Biochemist: The target is H/ACA ribonucleoprotein complex subunit 2, from leotiomyceta.

Its sequence: MADQSAAWPLADDALQQEILDLVQQCQHYRQLKKGANEATKTLNRGVSELIILAADTNPLSIVLHLPLLSEDKNVPYVYVKSKTALGRACGVSRAVIAASITSNEGSELAGPIRALRDKIERLAI

The starting minibinder: SEEEAEAAEDAGLSPRQRRNQQRLRVLKLDFPLWWRVGVRAGISAAEYDRLAGKMARKLRRLIAQ

Structure prediction before any mutation:
Amino acid sequence: MADQSAAWPLADDALQQEILDLVQQCQHYRQLKKGANEATKTLNRGVSELIILAADTNPLSIVLHLPLLSEDKNVPYVYVKSKTALGRACGVSRAVIAASITSNEGSELAGPIRALRDKIERLAI
Amino acid sequence: SEEEAEAAEDAGLSPRQRRNQQRLRVLKLDFPLWWRVGVRAGISAAEYDRLAGKMARKLRRLIAQ
Repeated sequence: MADQSAAWPLADDALQQEILDLVQQCQHYRQLKKGANEATKTLNRGVSELIILAADTNPLSIVLHLPLLSEDKNVPYVYVKSKTALGRACGVSRAVIAASITSNEGSELAGPIRALRDKIERLAI
Repeated sequence: SEEEAEAAEDAGLSPRQRRNQQRLRVLKLDFPLWWRVGVRAGISAAEYDRLAGKMARKLRRLIAQ
């Protein structure tokens, strides 16, 4: 059974919508990797800007290596409440339990990504 | 019971401290699952232990504050 009280930091509804909107844009610009394994690879390669996790992952333990690795690599991470909502934002019809926004210096999304990272870092106090 | 032991541990903790205590509990329970997660994710058992140990130490400090 997923333990949502350990899914910290958890975005409130407003921040969640900002996250999901940005995820959808990142998917369009091909700056998104979907799935826990792909997210792990981006962290190890040093190309991840932000890790998004689903708090209703069951069991939660299947994504818990990502907060550990993210802290080790100094990459912000945040939970959204719903894996089905994350899946829709990723452009797939199935649930997505983890996603990674990847670096692209030439992207129009660099500013919005930085702004969201700053909000998440303030949440994680 | 397990529920009674958790309630005793949480007694007197602030909401922030309780959150970090629960994060620590989940981290401890995940240790038996490392071979399923770590192998699929390409993280060795030793590296998972290292990362989990770092987080556990951080959480214990935050709970003690």

All structures and binding effects here are computed, and none is experimentally tested.

If we introduce R19→E and V37→I into the binder, should we expect it to improve?

Structural biologist: No, expect a decline. In helix 2, R19 lies against target W8 and V37 against target I62. The mutant has no reliable modeled placement, so the contacts cannot apportion blame.

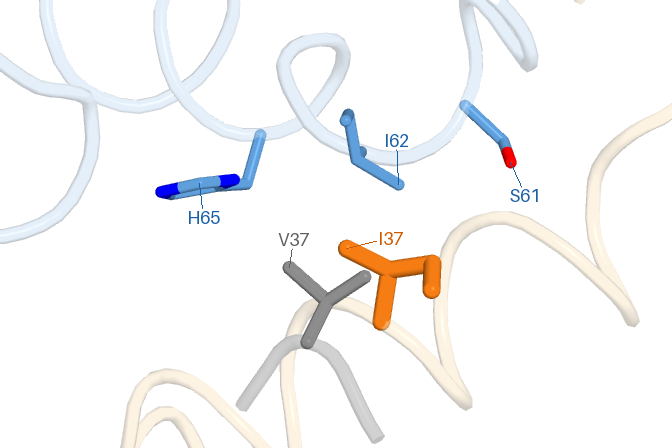
V37→I near target S61, I62 and H65, with the old side chain gray, the new one orange and target residues blue. The close-ups each come from a single predicted structure, whose polar contacts are dashed; some don't hold up in repeat predictions, and the text doesn't count them.

Biochemist: Does V37→L with R50→N outperform the baseline, our best design so far?

Structural biologist: No, they are predicted to perform alike. The binder shifts, L37 meets target P59 instead of I62, and position 50 in helix 3 loses its salt bridge to target D72. Binder A41 and I43 also lose contacts. We keep the starting design.

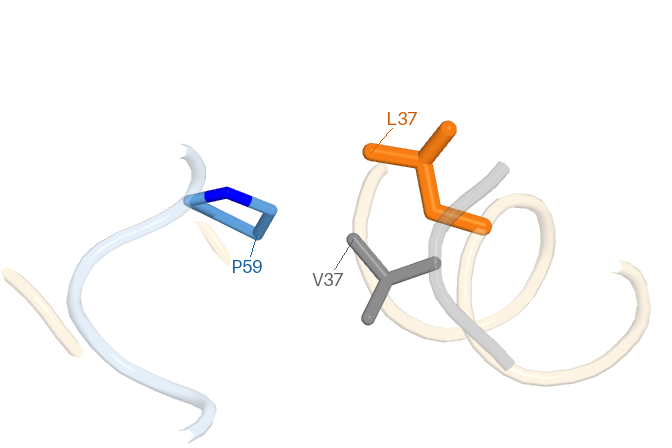
V37→L near target P59, with the old binder laid onto the new pose.

Biochemist: Rate Y48→V: helps, hurts, or neutral?

Structural biologist: It hurts, by prediction. This helix 3 tyrosine rests against target H65 and L68. Valine keeps no lasting contact, probably because it is too short.

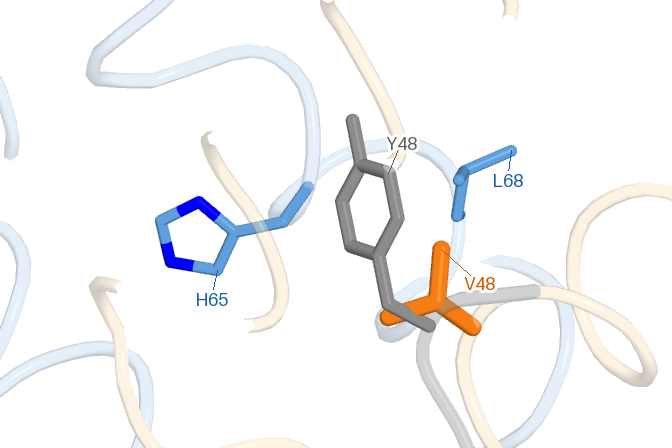
Y48→V beside target H65 and L68.

Biochemist: What's the predicted effect of R19→E alone?

Structural biologist: Negative. The mutant no longer docks convincingly, so this mutation could account for the earlier decline with V37→I. Glutamate's shorter, negative side chain probably suits the ring of target W8 less than arginine does.

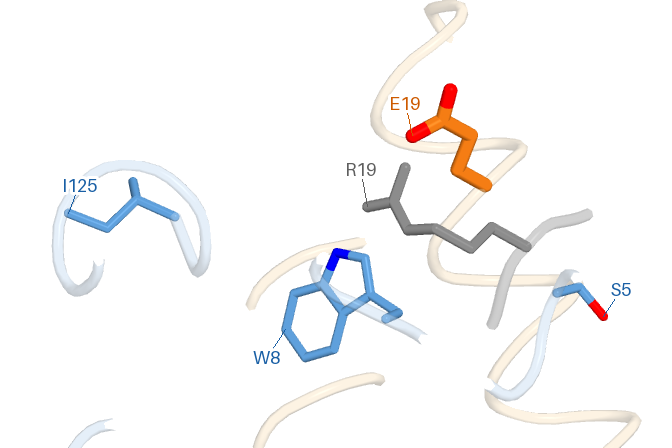
R19→E near target S5, W8 and I125.

Biochemist: Should we expect L33→D with R40→A to improve the binder?

Structural biologist: No, expect a decline. In helix 2, L33 sits against target S61 while R40 grazes target N37. The mutant's placement is uncertain. Burying aspartate's charge may be costly, but neither mutation is isolated.

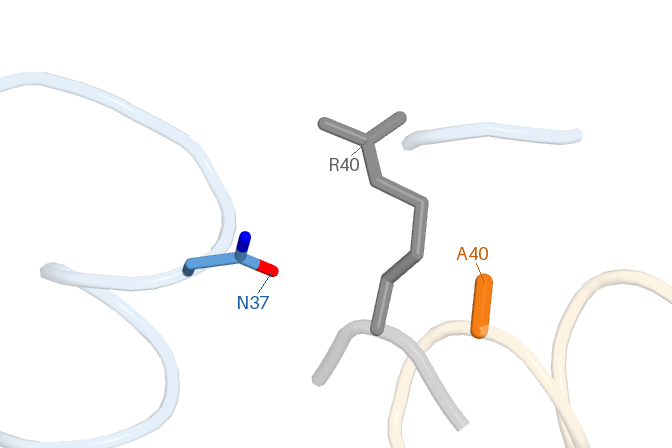
R40→A beside target N37.

Biochemist: Does W34→I outperform the baseline?

Structural biologist: Yes, by a large predicted margin, and it becomes the baseline. Tryptophan has no stable target contact from this helix 2 position, whereas isoleucine nestles against target S61, L64 and H65. Binder D30 gains a hydrogen bond to target S61, and binder L33 reaches target P59 and I62, though binder A41 and Y48 lose target H65. The smaller side chain probably lets the helix seat better.

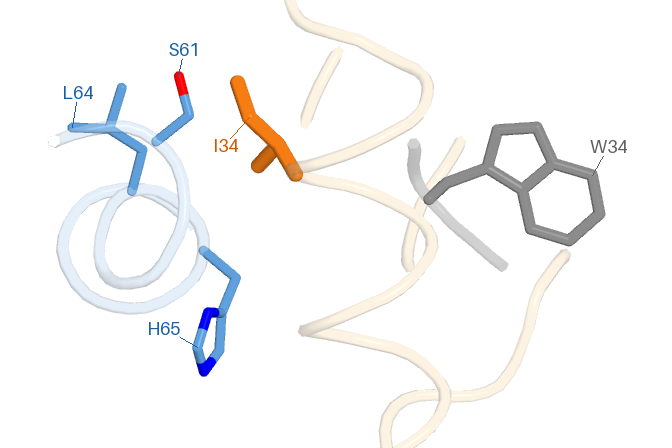
W34→I near target S61, L64 and H65, with the old binder laid onto the new pose.

Biochemist: Does R19→M with M55→R help, hurt, or do neither?

Structural biologist: It hurts predicted binding badly, leaving no dependable pose. In the baseline, R19 contacts target W8, and M55 in helix 3 lies against target L68 and E71. A charge beside that leucine may be unwelcome, though the pair doesn't establish it.

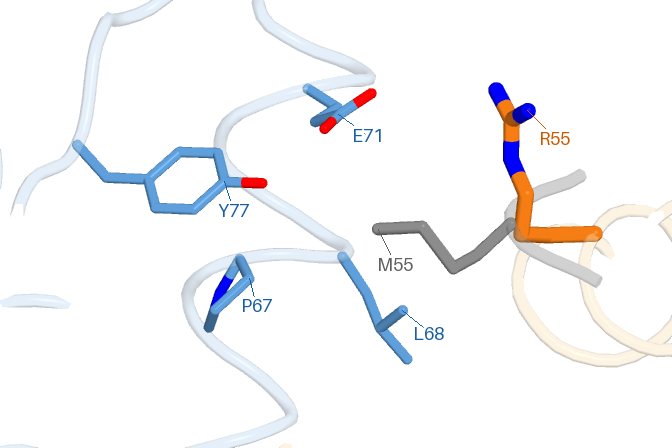
M55→R near target P67, L68, E71 and Y77, with the mutant laid onto the earlier pose.

Biochemist: What's the predicted effect of R19→L with M55→K?

Structural biologist: Strongly negative. The same contacts are at stake, and again the binder finds no clear placement. Both mutants remove a positive charge at 19 and add one at 55, so the two effects remain entangled.

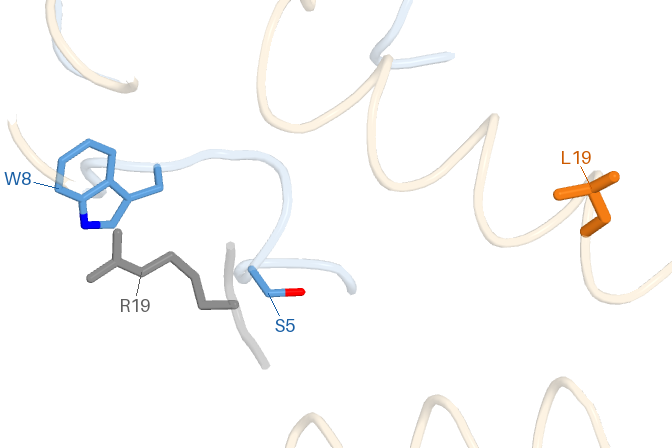
R19→L near target S5 and W8, with the mutant laid onto the earlier pose.

Biochemist: If we introduce L29→R and W35→K, should we expect improvement?

Structural biologist: Yes, improvement is expected, and both carry forward. Neither original helix 2 residue holds on to the target. R29 now forms a salt bridge with target D3, while K35 stays unengaged and binder L33 loses target P59 and S61. The bridge is a plausible cause, but replacing the tryptophan could contribute.

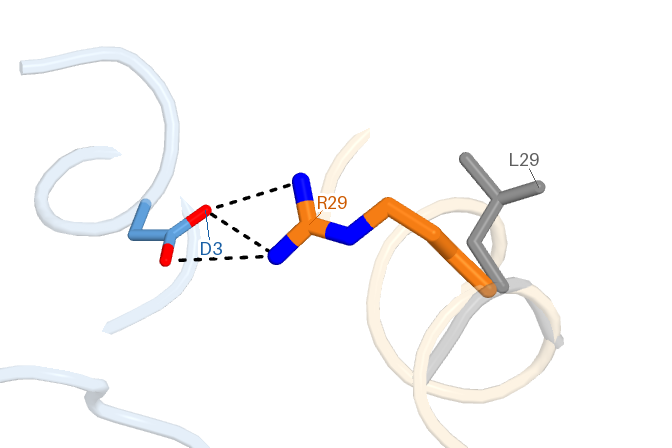
L29→R beside target D3.

Biochemist: Does R23→D outperform this baseline?

Structural biologist: No, it is predicted to fall far short. From helix 2, R23 lies against target A6 and W8 and hydrogen-bonds to target Y77. With aspartate there is no trustworthy pose; a short, charged group probably cannot cover that nonpolar surface.

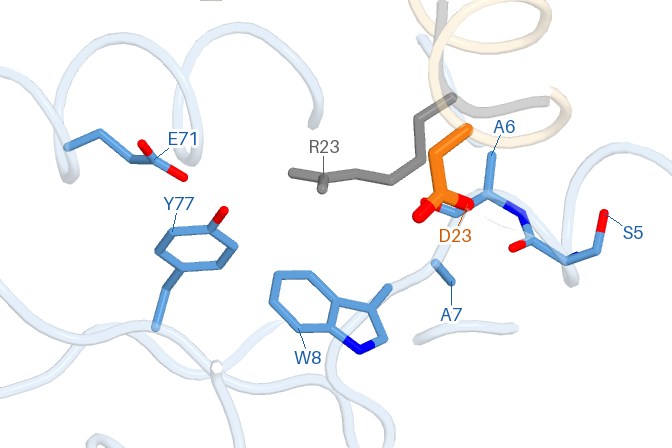
R23→D near target A6, W8 and Y77, with the mutant laid onto the earlier pose.

Biochemist: How would you rate K54→D?

Structural biologist: Neutral, by prediction, so K54 stays. Its salt bridge from helix 3 to target D72 gives way to two neighboring negative charges. The contacts don't explain why that is tolerated.

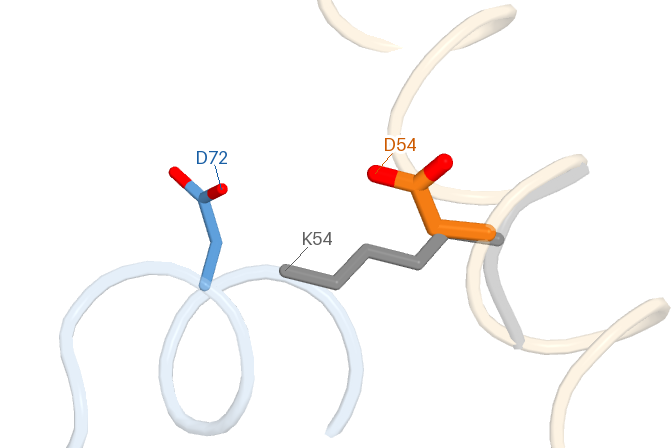
K54→D beside target D72.

Biochemist: What's the expected effect of R23→S with I34→V?

Structural biologist: Negative. V34 keeps isoleucine's contacts with target S61, L64 and H65, but S23 gives up target A6, W8 and Y77. That suggests serine is too small, although valine could also contribute.

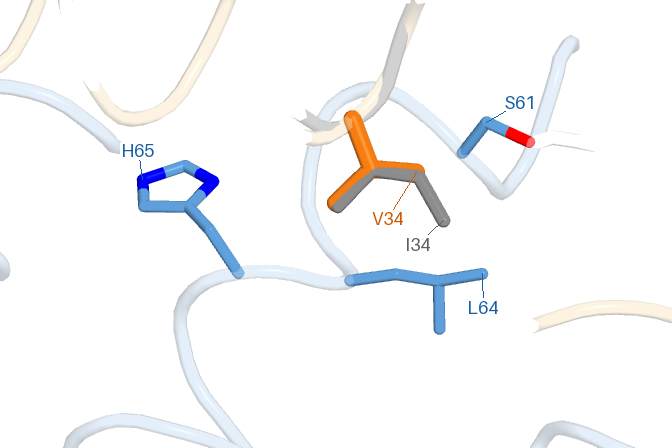
I34→V near target S61, L64 and H65.

Biochemist: Should we expect L27→M with D30→F to improve things?

Structural biologist: No, expect a decline. Both sit in helix 2, where M27 still touches target L68. F30 rests against target D3 and S61, removing a like-charge pairing with the former but sacrificing the hydrogen bond to the latter. That bond may matter, though methionine could also fit less well.

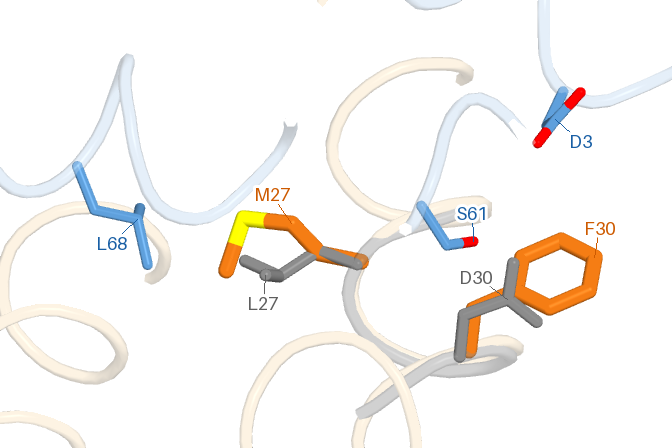
D30→F and L27→M near target D3, S61 and L68.

Biochemist: Does Q22→R outperform the baseline?

Structural biologist: No, their predicted binding is alike, and Q22 stays. This helix 2 glutamine only brushes target A2, S5 and A6. Arginine settles against target S5, apparently adding little.

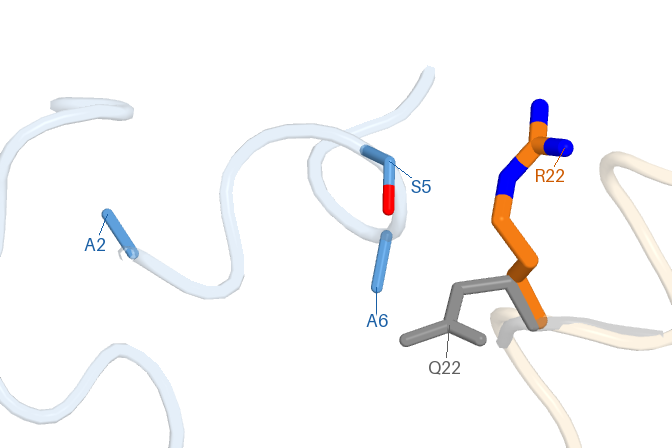
Q22→R near target A2, S5 and A6.

Biochemist: Rate N20→D with Q21→R: helps, hurts, or neutral?

Structural biologist: Neutral in the predictions, and neither is kept. These helix 2 positions have no persistent target contact before or after, which probably explains their tolerance.

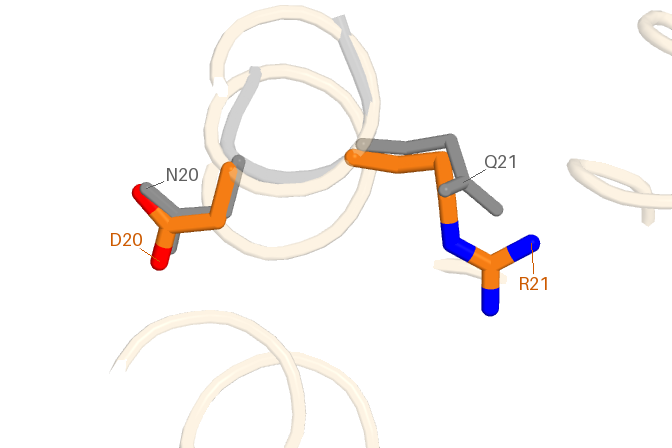
N20→D and Q21→R, with no target residue close enough to draw.

Biochemist: What's the predicted effect of R23→I with I34→H?

Structural biologist: Positive, and both join the baseline. I23 loses the hydrogen bond to target Y77 but still covers target A6 and W8, suggesting that nonpolar coverage is what aspartate and serine lack. H34 keeps target S61 and L64 but loses H65. Binder L27 also gains target L64, and binder L33 regains target S61. Neither mutation can take sole credit.

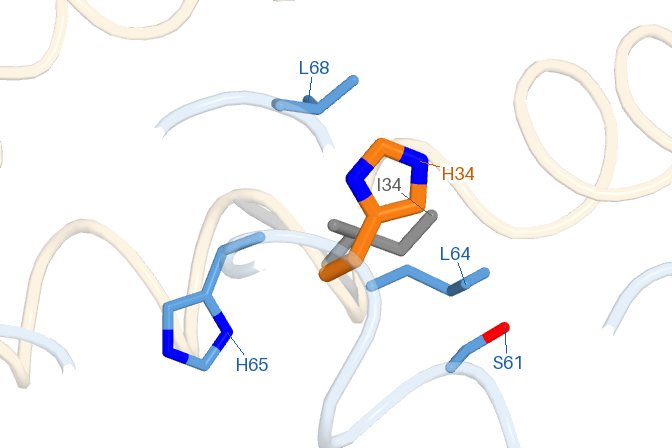
I34→H near target S61, L64, H65 and L68.

Biochemist: If we introduce V26→E and K54→R, should we expect improvement?

Structural biologist: No, expect a decline. E26 in helix 2 still touches target A6, and R54 preserves the bridge to target D72. However, binder R29 loses its bridge to target D3, which also parts from binder D30. The added negative charge may push that target aspartate away.

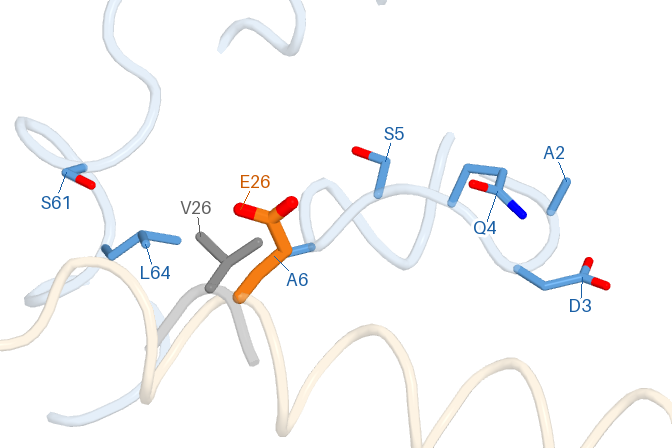
V26→E near target D3, A6, S61 and L64.

Biochemist: Does R19→M with A41→L outperform the baseline?

Structural biologist: No, they are predicted to perform alike, so neither is kept. M19 retains target W8, and L41 in helix 2 adds target A36 to N37 and T40. Binder R16 and Q22 gain hydrogen bonds to the target's I125 backbone and S5, respectively, while binder I43 loses target L69. Tolerance of M19 here points toward M55→R in the earlier large decline, although the backgrounds differ.

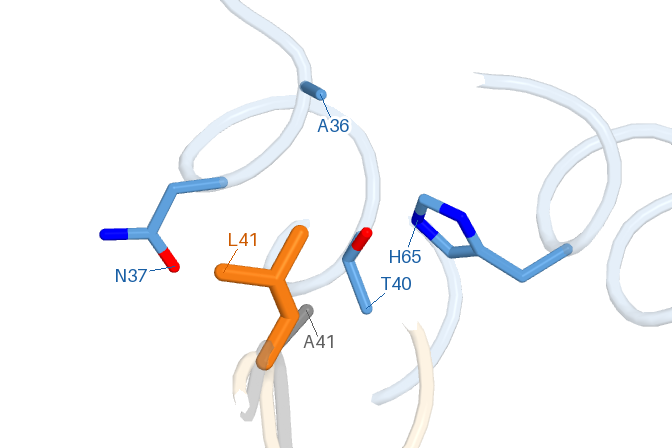
A41→L near target A36, N37, T40 and H65.

Biochemist: Which design is best overall?

Structural biologist: The one carrying R23→I, L29→R, W34→H and W35→K. It has a confidently modeled interface and is predicted to bind far better than the start.

Its sequence: SEEEAEAAEDAGLSPRQRRNQQILRVLKRDFPLHKRVGVRAGISAAEYDRLAGKMARKLRRLIAQ

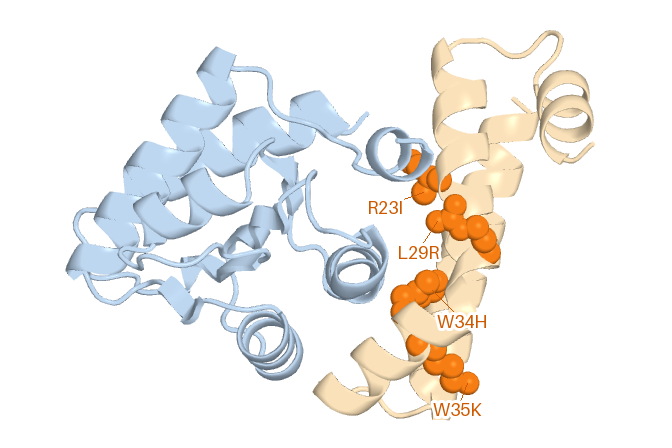
The final complex, with the target pale blue, the binder pale orange and side chains that differ from the start as orange spheres.

Biochemist: What does this target want from a binder?

Structural biologist: Along helix 2, the predictions favor side chains that can cover target W8: arginine or possibly methionine at 19, and isoleucine or arginine at 23. They favor isoleucine or histidine over tryptophan at 34, against target S61 and L64. Binder V26, L27, L33 and V37 supply nonpolar packing, while R29 pairs with target D3 and binder D30 hydrogen-bonds to target S61.

Along helix 3, they favor large, uncharged Y48 and M55 against target L68. Binder R50, K54 and K58 bridge to target D72 or E71, though the bridges at 50 and 54 each appear dispensable.

The predictions argue against acidic residues at 19 or 23 and valine at 48. Less certainly, because the mutations come in pairs, they disfavor serine at 23, acids at 26 or 33, phenylalanine at 30 and positive charge at 55.